Target, a carrier domain-containing protein from Streptomyces (possibly a single domain of it): MEYLGATVEELRELPPHEFRKAVEALVAQEFRTALYMTEDEELPLDVGFFDLGLTSLRLSDIKQVLETRLQQEIDIAVLFRRPTVGQLIDYLSGE

Starting binder, a nanobody (VHH): QVQLQESGGGLVQAGGSLRLSCAASRSISSFLLINWYRQPPGMQRELVATIMREDITYYADSVKGRFTISRDRARNTVYLQMNSLKPEDTGVYYCNALRDNGEGGGVDDYWGQGTQVTVSS

The site is largely helical and offers two kinds of surface: the hydrophobic target residues Ile76, Ala77 and Phe80, and the charged Lys63, Glu73, Asp75 and Arg81. The nanobody meets it with its three complementarity-determining regions (CDRs) and part of its framework. Numbering runs sequentially along each chain rather than following an antibody scheme, and all mutations are in the binder. Nothing described here has been made or assayed: the structures and the effects on binding are all computed. Each design is compared with the baseline, the best design up to that point.

## Design 1: positions 33 and 58

If p.Leu33Ile and p.Tyr58Asp are made, binding is predicted to be poorer. In CDR1, Ile33 keeps the leucine's contact with target Phe80 but loses Ala77. In CDR2, Asp58 replaces packing against target Lys63 with a salt bridge. Framework hydrogen bonds to target Asp75 and Glu73 also disappear, so the new charge pair seems not to repay the losses.

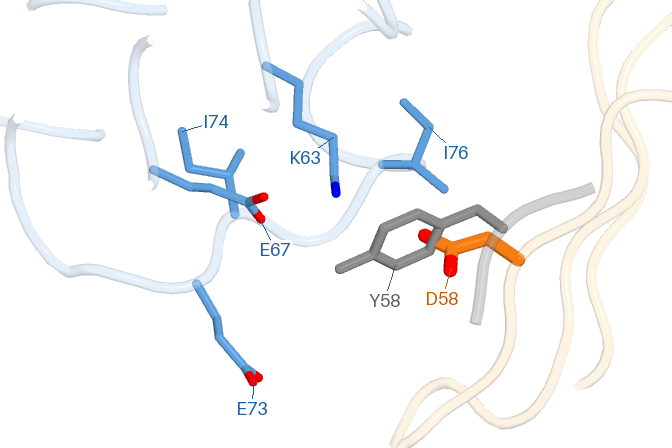
Binder p.Tyr58Asp near target Lys63 and Ile76, with the old side chain gray, the new one orange and target residues blue. Dashes in these pictures mark polar contacts in a single prediction; the text follows the consensus of the predictions, so the two can differ.

## Design 2: position 96

The mutation p.Asn96Glu is a large predicted loss for binding. Asn96, in CDR3, hydrogen-bonds to target Arg81, and the variant cannot be placed reliably on the target. Glutamate complements arginine in principle, but may be too long here, or repelled by binder Asp109, which already pairs with Arg81.

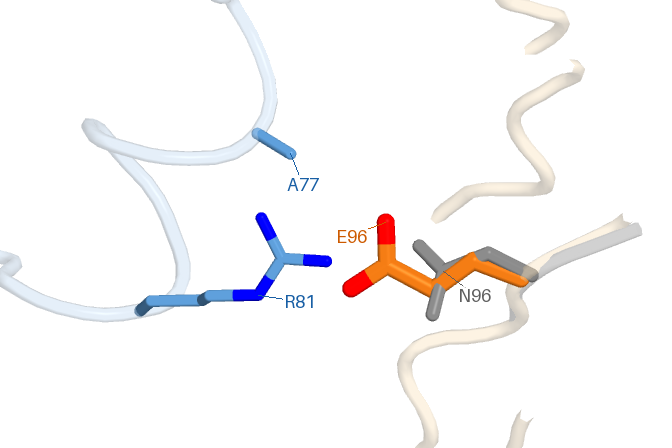
Binder p.Asn96Glu, overlaid on the baseline pose, near target Ala77 and Arg81.

## Design 3: positions 98 and 109

Once p.Leu98Trp and p.Asp109Thr are made, the binder is expected to grip far more loosely. In the baseline, these CDR3 residues converge on target Arg81: Leu98 packs against it and Ala77, while Asp109 supplies the countercharge. No dependable pose emerges, and either added bulk or lost charge could be responsible.

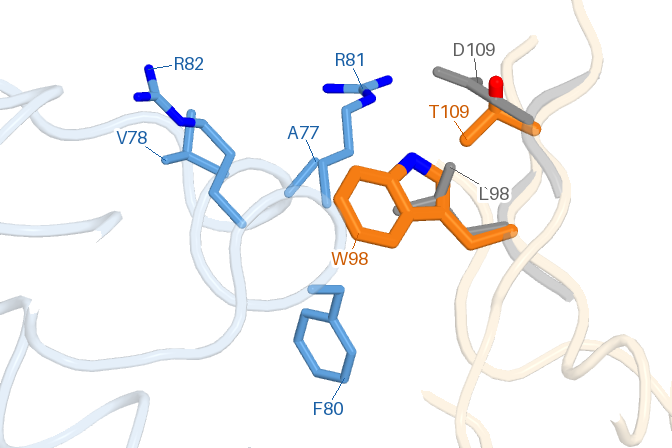
Binder p.Leu98Trp and p.Asp109Thr, overlaid on the baseline pose, near target Ala77, Phe80 and Arg81.

## Design 4: positions 50 and 52

With p.Thr50Trp and p.Met52Tyr, predicted binding weakens sharply. Both original CDR2 side chains rest on target Ile76. The variant's placement is uncertain, but two large rings plausibly overfill the space around that residue.

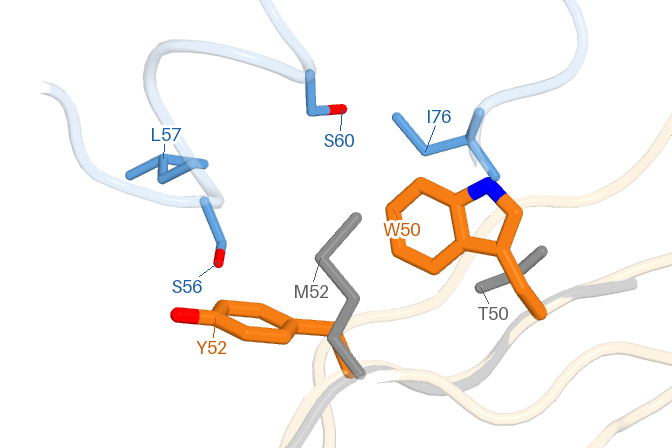
Binder p.Thr50Trp and p.Met52Tyr, overlaid on the baseline pose, near target Ser56, Ser60 and Ile76.

## Design 5: positions 54 and 58

For the binder carrying p.Glu54Tyr and p.Tyr58Glu, the modelled association is strongly disfavored. The mutations remove the CDR2 side chains that hydrogen-bond to target Ser56 and pack against target Lys63. Without a credible pose, nothing shows whether Glu58 reaches the lysine.

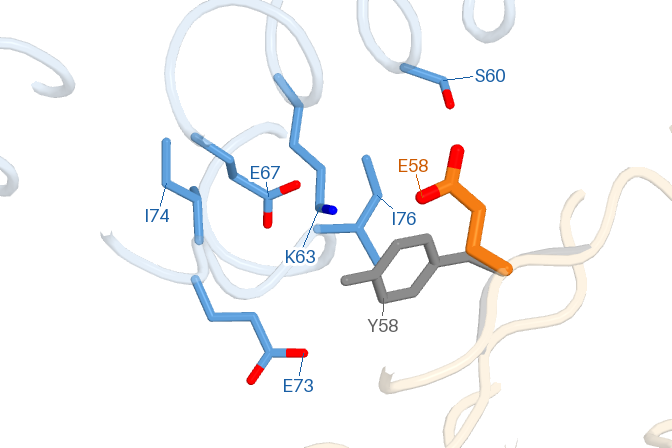
Binder p.Tyr58Glu, overlaid on the baseline pose, near target Lys63, Glu67 and Glu73.

## Design 6: positions 52 and 58

Benchmarked against the baseline, the variant with p.Met52Phe and p.Tyr58Phe ranks lower for predicted binding. Its pose is unresolved. Position 58 loses only a hydroxyl, whereas position 52 trades a flexible chain against target Ile76 for a rigid ring, making the latter the likelier, though unproven, cause.

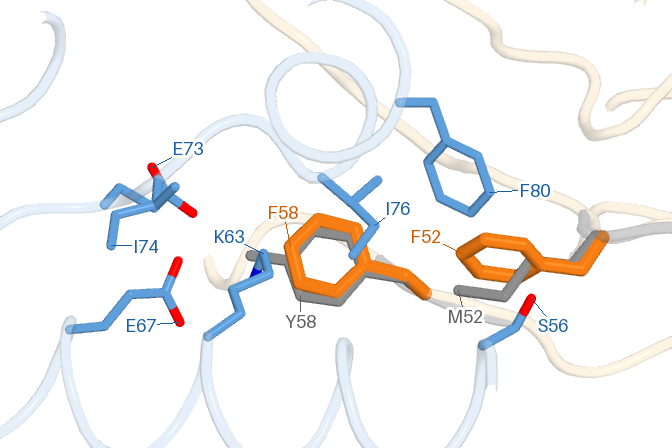
Binder p.Met52Phe and p.Tyr58Phe, overlaid on the baseline pose, near target Lys63, Ile76 and Phe80.

## Design 7: position 35

If p.Asn35Thr is made, binding is predicted to be better, and this design becomes the baseline. Asn35, in CDR1, only grazes target Ala77, and threonine makes no lasting contact. Elsewhere, binder Tyr58 gains a hydrogen bond to target Ser60, while binder Met52 leaves target Ile76. The benefit is probably indirect, perhaps a change in how the nanobody sits.

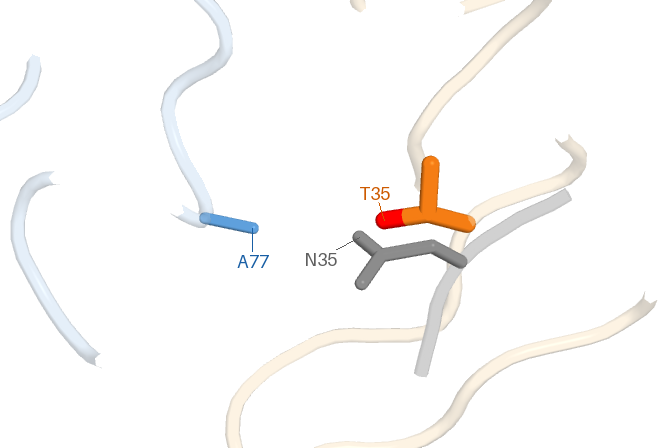
Binder p.Asn35Thr near target Ala77.

## Design 8: positions 58 and 105

Together, p.Tyr58Lys and p.Gly105Pro are a large computed loss for binding. Lys58 retains the hydrogen bond to target Ser60 but gives up packing on Ile76 and Lys63, whose positive charge may repel it. Pro105, in CDR3, newly touches target Thr84, while framework contacts with target Glu73, Asp75 and Arg81 are lost.

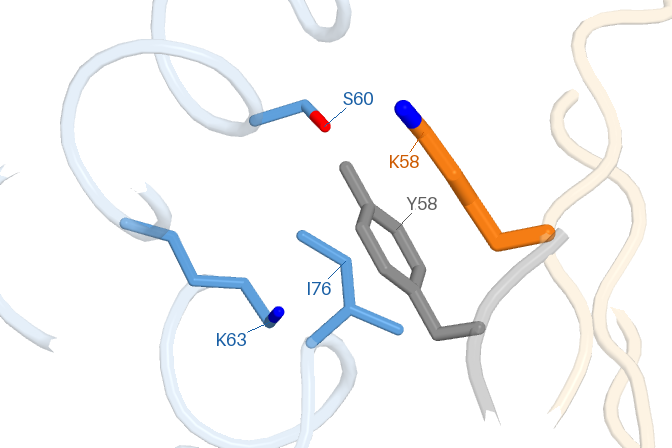
Binder p.Tyr58Lys near target Ser60, Lys63 and Ile76.

## Design 9: position 58

Once p.Tyr58Ile is made, the binder is expected to grip about as tightly as the baseline, which is retained. Isoleucine still packs against target Lys63 and Ile76 but cannot hydrogen-bond to Ser60. Nonpolar contact therefore appears to matter more here than the hydroxyl.

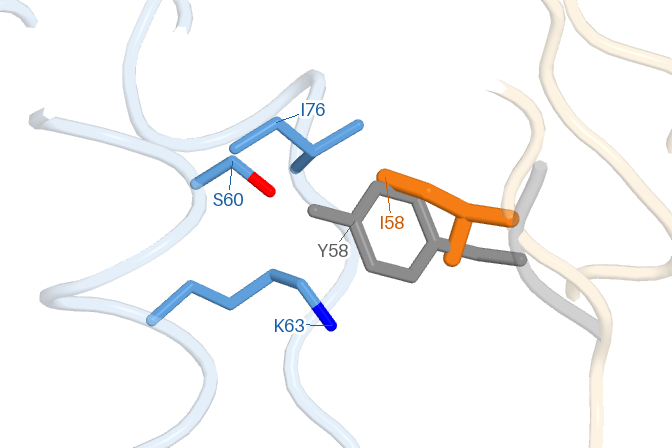
Binder p.Tyr58Ile near target Ser60, Lys63 and Ile76.

## Design 10: positions 32 and 56

With p.Leu32Thr and p.Ile56Gly, predicted binding falls steeply. Leu32, in CDR1, covers target Phe80, whereas Ile56, in CDR2, only brushes target Leu57 and Ser60. The variant has no trustworthy pose; less hydrophobic cover or a looser CDR2 could each explain the result.

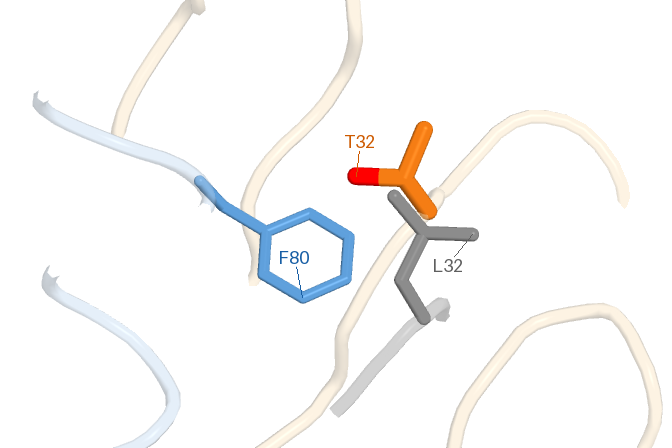
Binder p.Leu32Thr near target Phe80.

## Design 11: positions 50 and 104

For the binder carrying p.Thr50Asn and p.Gly104Leu, the modelled association is disfavored. Asn50 exchanges packing on target Ile76 for a hydrogen bond to Asp75, and Leu104, in CDR3, presses against target Asp51. Binder Asp61 loses its backbone hydrogen bond to target Glu73. Uncovering an isoleucine and laying leucine against a carboxylate may both be costly.

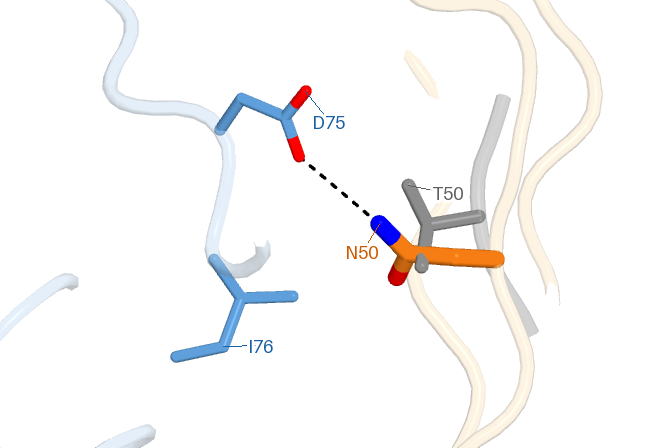
Binder p.Thr50Asn near target Asp75 and Ile76.

## Design 12: position 98

Set against the baseline, the p.Leu98Tyr variant ranks far lower for predicted binding. Leu98 fits among target Ala77, Phe80 and Arg81, and with tyrosine no convincing pose is found. Together with the tryptophan in design 3, this suggests too little room for an aromatic ring.

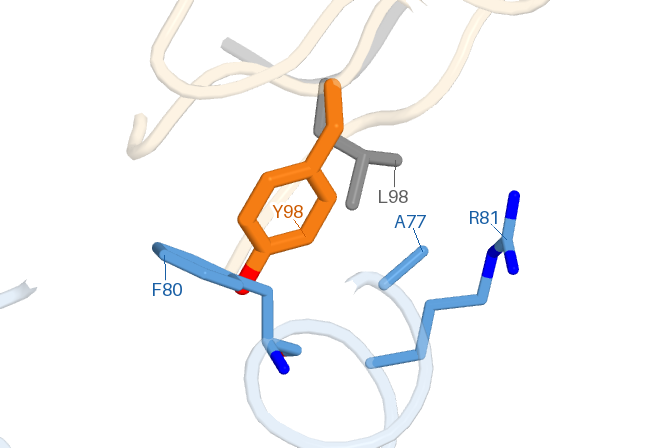
Binder p.Leu98Tyr, overlaid on the baseline pose, near target Ala77, Phe80 and Arg81.

## Design 13: positions 57 and 105

If p.Thr57Ile and p.Gly105Asn are made, binding is predicted to be better, and both are carried forward. Position 57, in CDR2, has no stable target contact before or after. Asn105, unlike glycine, packs against target Gly48, Phe50 and Pro83 and hydrogen-bonds to Asp51 and the Phe50 backbone. This added foothold is the likely source of the gain, although neither mutation is examined alone.

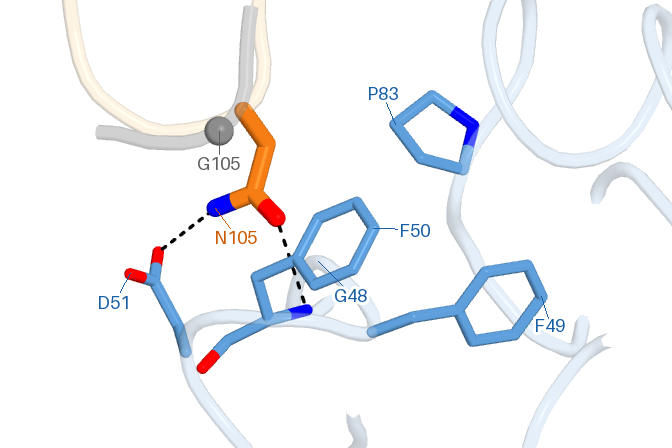
Binder p.Gly105Asn near target Gly48, Phe50, Asp51 and Pro83.

## Design 14: position 104

The mutation p.Gly104Ala is predicted to be binding-neutral and is not kept. Its methyl group just reaches target Asp51, and binder Asn105 gains a hydrogen bond to the backbone of target Phe49. Neither addition appears to count for much.

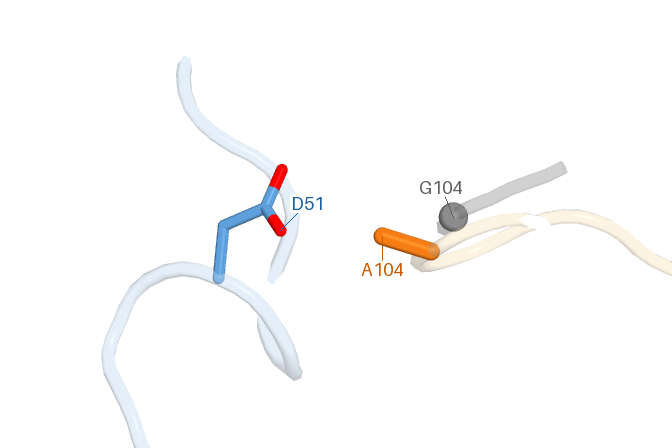
Binder p.Gly104Ala near target Asp51.

## Design 15: position 33

Once p.Leu33Ile is made, this time alone, the binder is expected to grip more loosely. Isoleucine keeps target Ala77 and Phe80 and adds Ile76, so the contacts do not explain the decline. Branching closer to the backbone may suit this position less well.

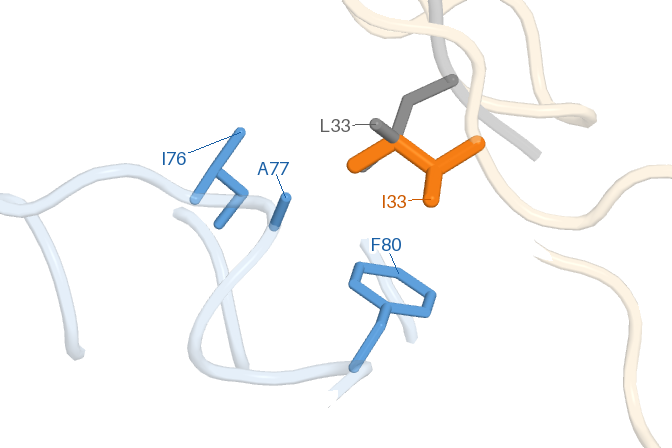
Binder p.Leu33Ile near target Ile76, Ala77 and Phe80.

## Design 16: positions 105 and 109

With p.Asn105Thr and p.Asp109Ser, predicted binding weakens greatly. Thr105 loses the asparagine's hydrogen bonds and merely skims target Gly48 and Pro83, while Ser109 cannot form the salt bridge to target Arg81. Two polar anchors vanish together, so their contributions cannot be separated.

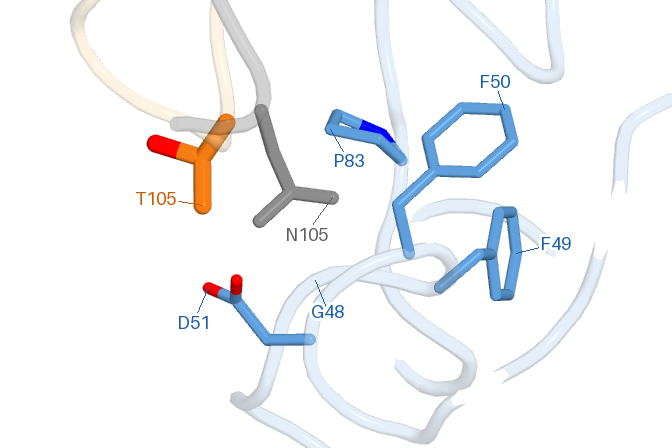
Binder p.Asn105Thr near target Gly48, Phe50, Asp51 and Pro83.

## Design 17: positions 54 and 105

For the binder carrying p.Glu54Gln and p.Asn105Ile, the modelled association is strongly disfavored. Position 54 stays in marginal contact with target Ser56. Ile105, lacking an amide, loses the whole patch around target Phe50 and Asp51, which probably accounts for much of the decline. Binder Tyr58 also slips off target Gln64.

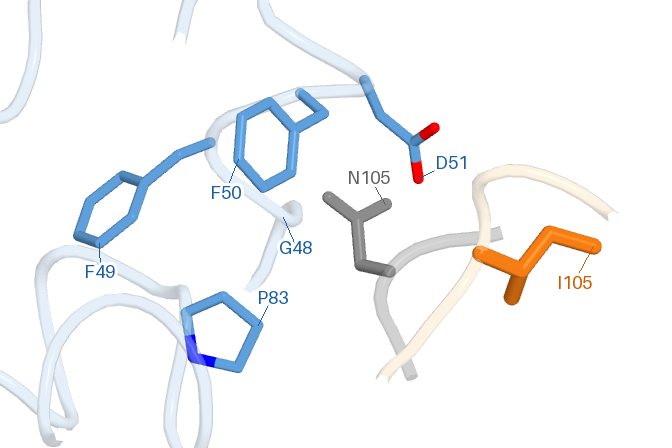
Binder p.Asn105Ile near target Gly48, Phe50, Asp51 and Pro83.

## Design 18: positions 58 and 98

Compared with the baseline, the variant with p.Tyr58Gln and p.Leu98Ile ranks far lower for predicted binding. Gln58 hydrogen-bonds to target Ser60 and Lys63 but abandons packing on Lys63, Gln64 and Ile76. Ile98 keeps target Ala77 and Arg81 and adds Phe80, while hydrogen bonds to target Glu73 and Asp51 are lost elsewhere. Polar contacts again seem a poor substitute for packing at position 58.

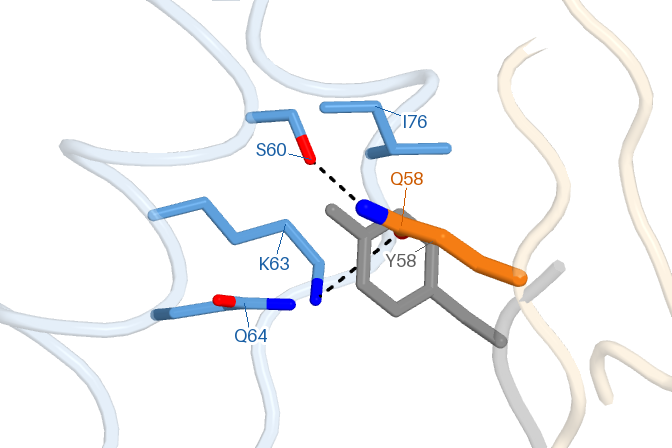
Binder p.Tyr58Gln near target Ser60, Lys63, Gln64 and Ile76.

## Design 19: positions 34 and 58

If p.Ile34Met and p.Tyr58Phe are made, binding is predicted to be better, and both are kept. Position 34, in CDR1, makes no persistent target contact with either residue. Phe58 gives up the hydrogen bond to target Ser60 but packs against Ser60, Lys63, Gln64 and Ile76, and binder Met52 gains contact with Ser60. The gain could come from this packing or from Met34 acting within the fold. Either way, Phe58 is tolerated, which strengthens the suspicion of Phe52 in design 6.

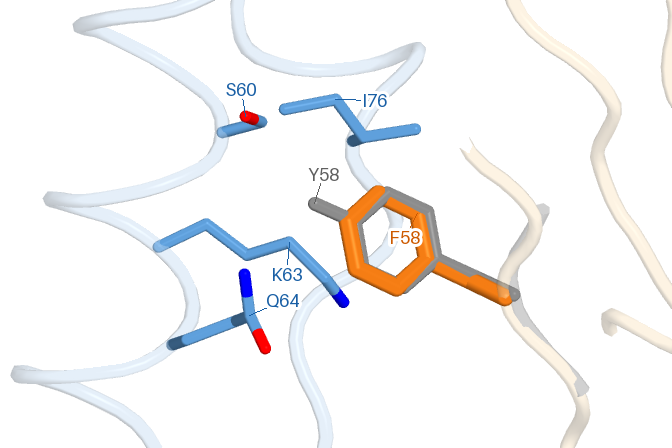
Binder p.Tyr58Phe near target Ser60, Lys63, Gln64 and Ile76.

## The resulting design and the target's preferences

The best design overall combines p.Ile34Met, p.Asn35Thr, p.Thr57Ile, p.Tyr58Phe and p.Gly105Asn. It is predicted to bind far better than the starting nanobody, and its interface is modelled with confidence.

Final sequence: QVQLQESGGGLVQAGGSLRLSCAASRSISSFLLMTWYRQPPGMQRELVATIMREDIIFYADSVKGRFTISRDRARNTVYLQMNSLKPEDTGVYYCNALRDNGEGNGVDDYWGQGTQVTVSS

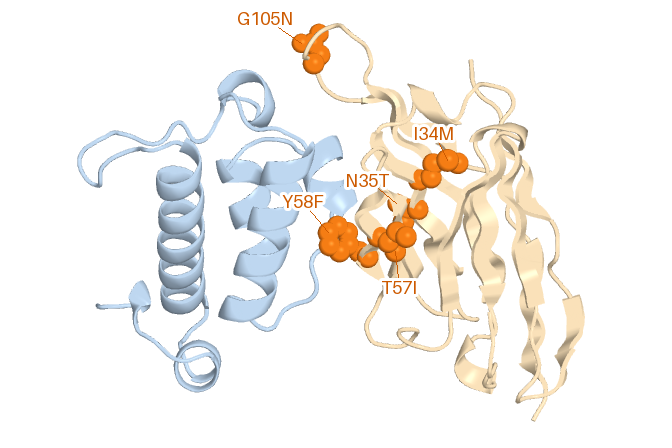
The final complex, with the target pale blue, the binder pale orange and side chains that differ from the start as orange spheres.

The predictions favor moderately sized side chains over the target's hydrophobic patch: binder Thr50 on Ile76, and binder Leu32, Leu33, Met52, Leu98 and Val107 around Phe80. Binder position 58 suits a nonpolar group, such as phenylalanine, lying across target Lys63 and Ile76.

They also favor preserving the polar network, in which binder Tyr37, Asn96 and Asp109 hold target Arg81, Tyr37 also bonds to target Asp75, and binder Asp61 makes a backbone hydrogen bond to target Glu73. Asparagine is preferred at binder position 105, with the caveat that its contacts around target Phe50 are not evident in the final model. Threonine at binder position 35 appears to help without touching the target.

The predictions argue against isoleucine at binder position 33, glutamate at 96 and aromatic rings at 98. On evidence from paired mutations only, they also discourage rings at 50 and 52, charged or amide side chains at 58, and removing the charge at 109.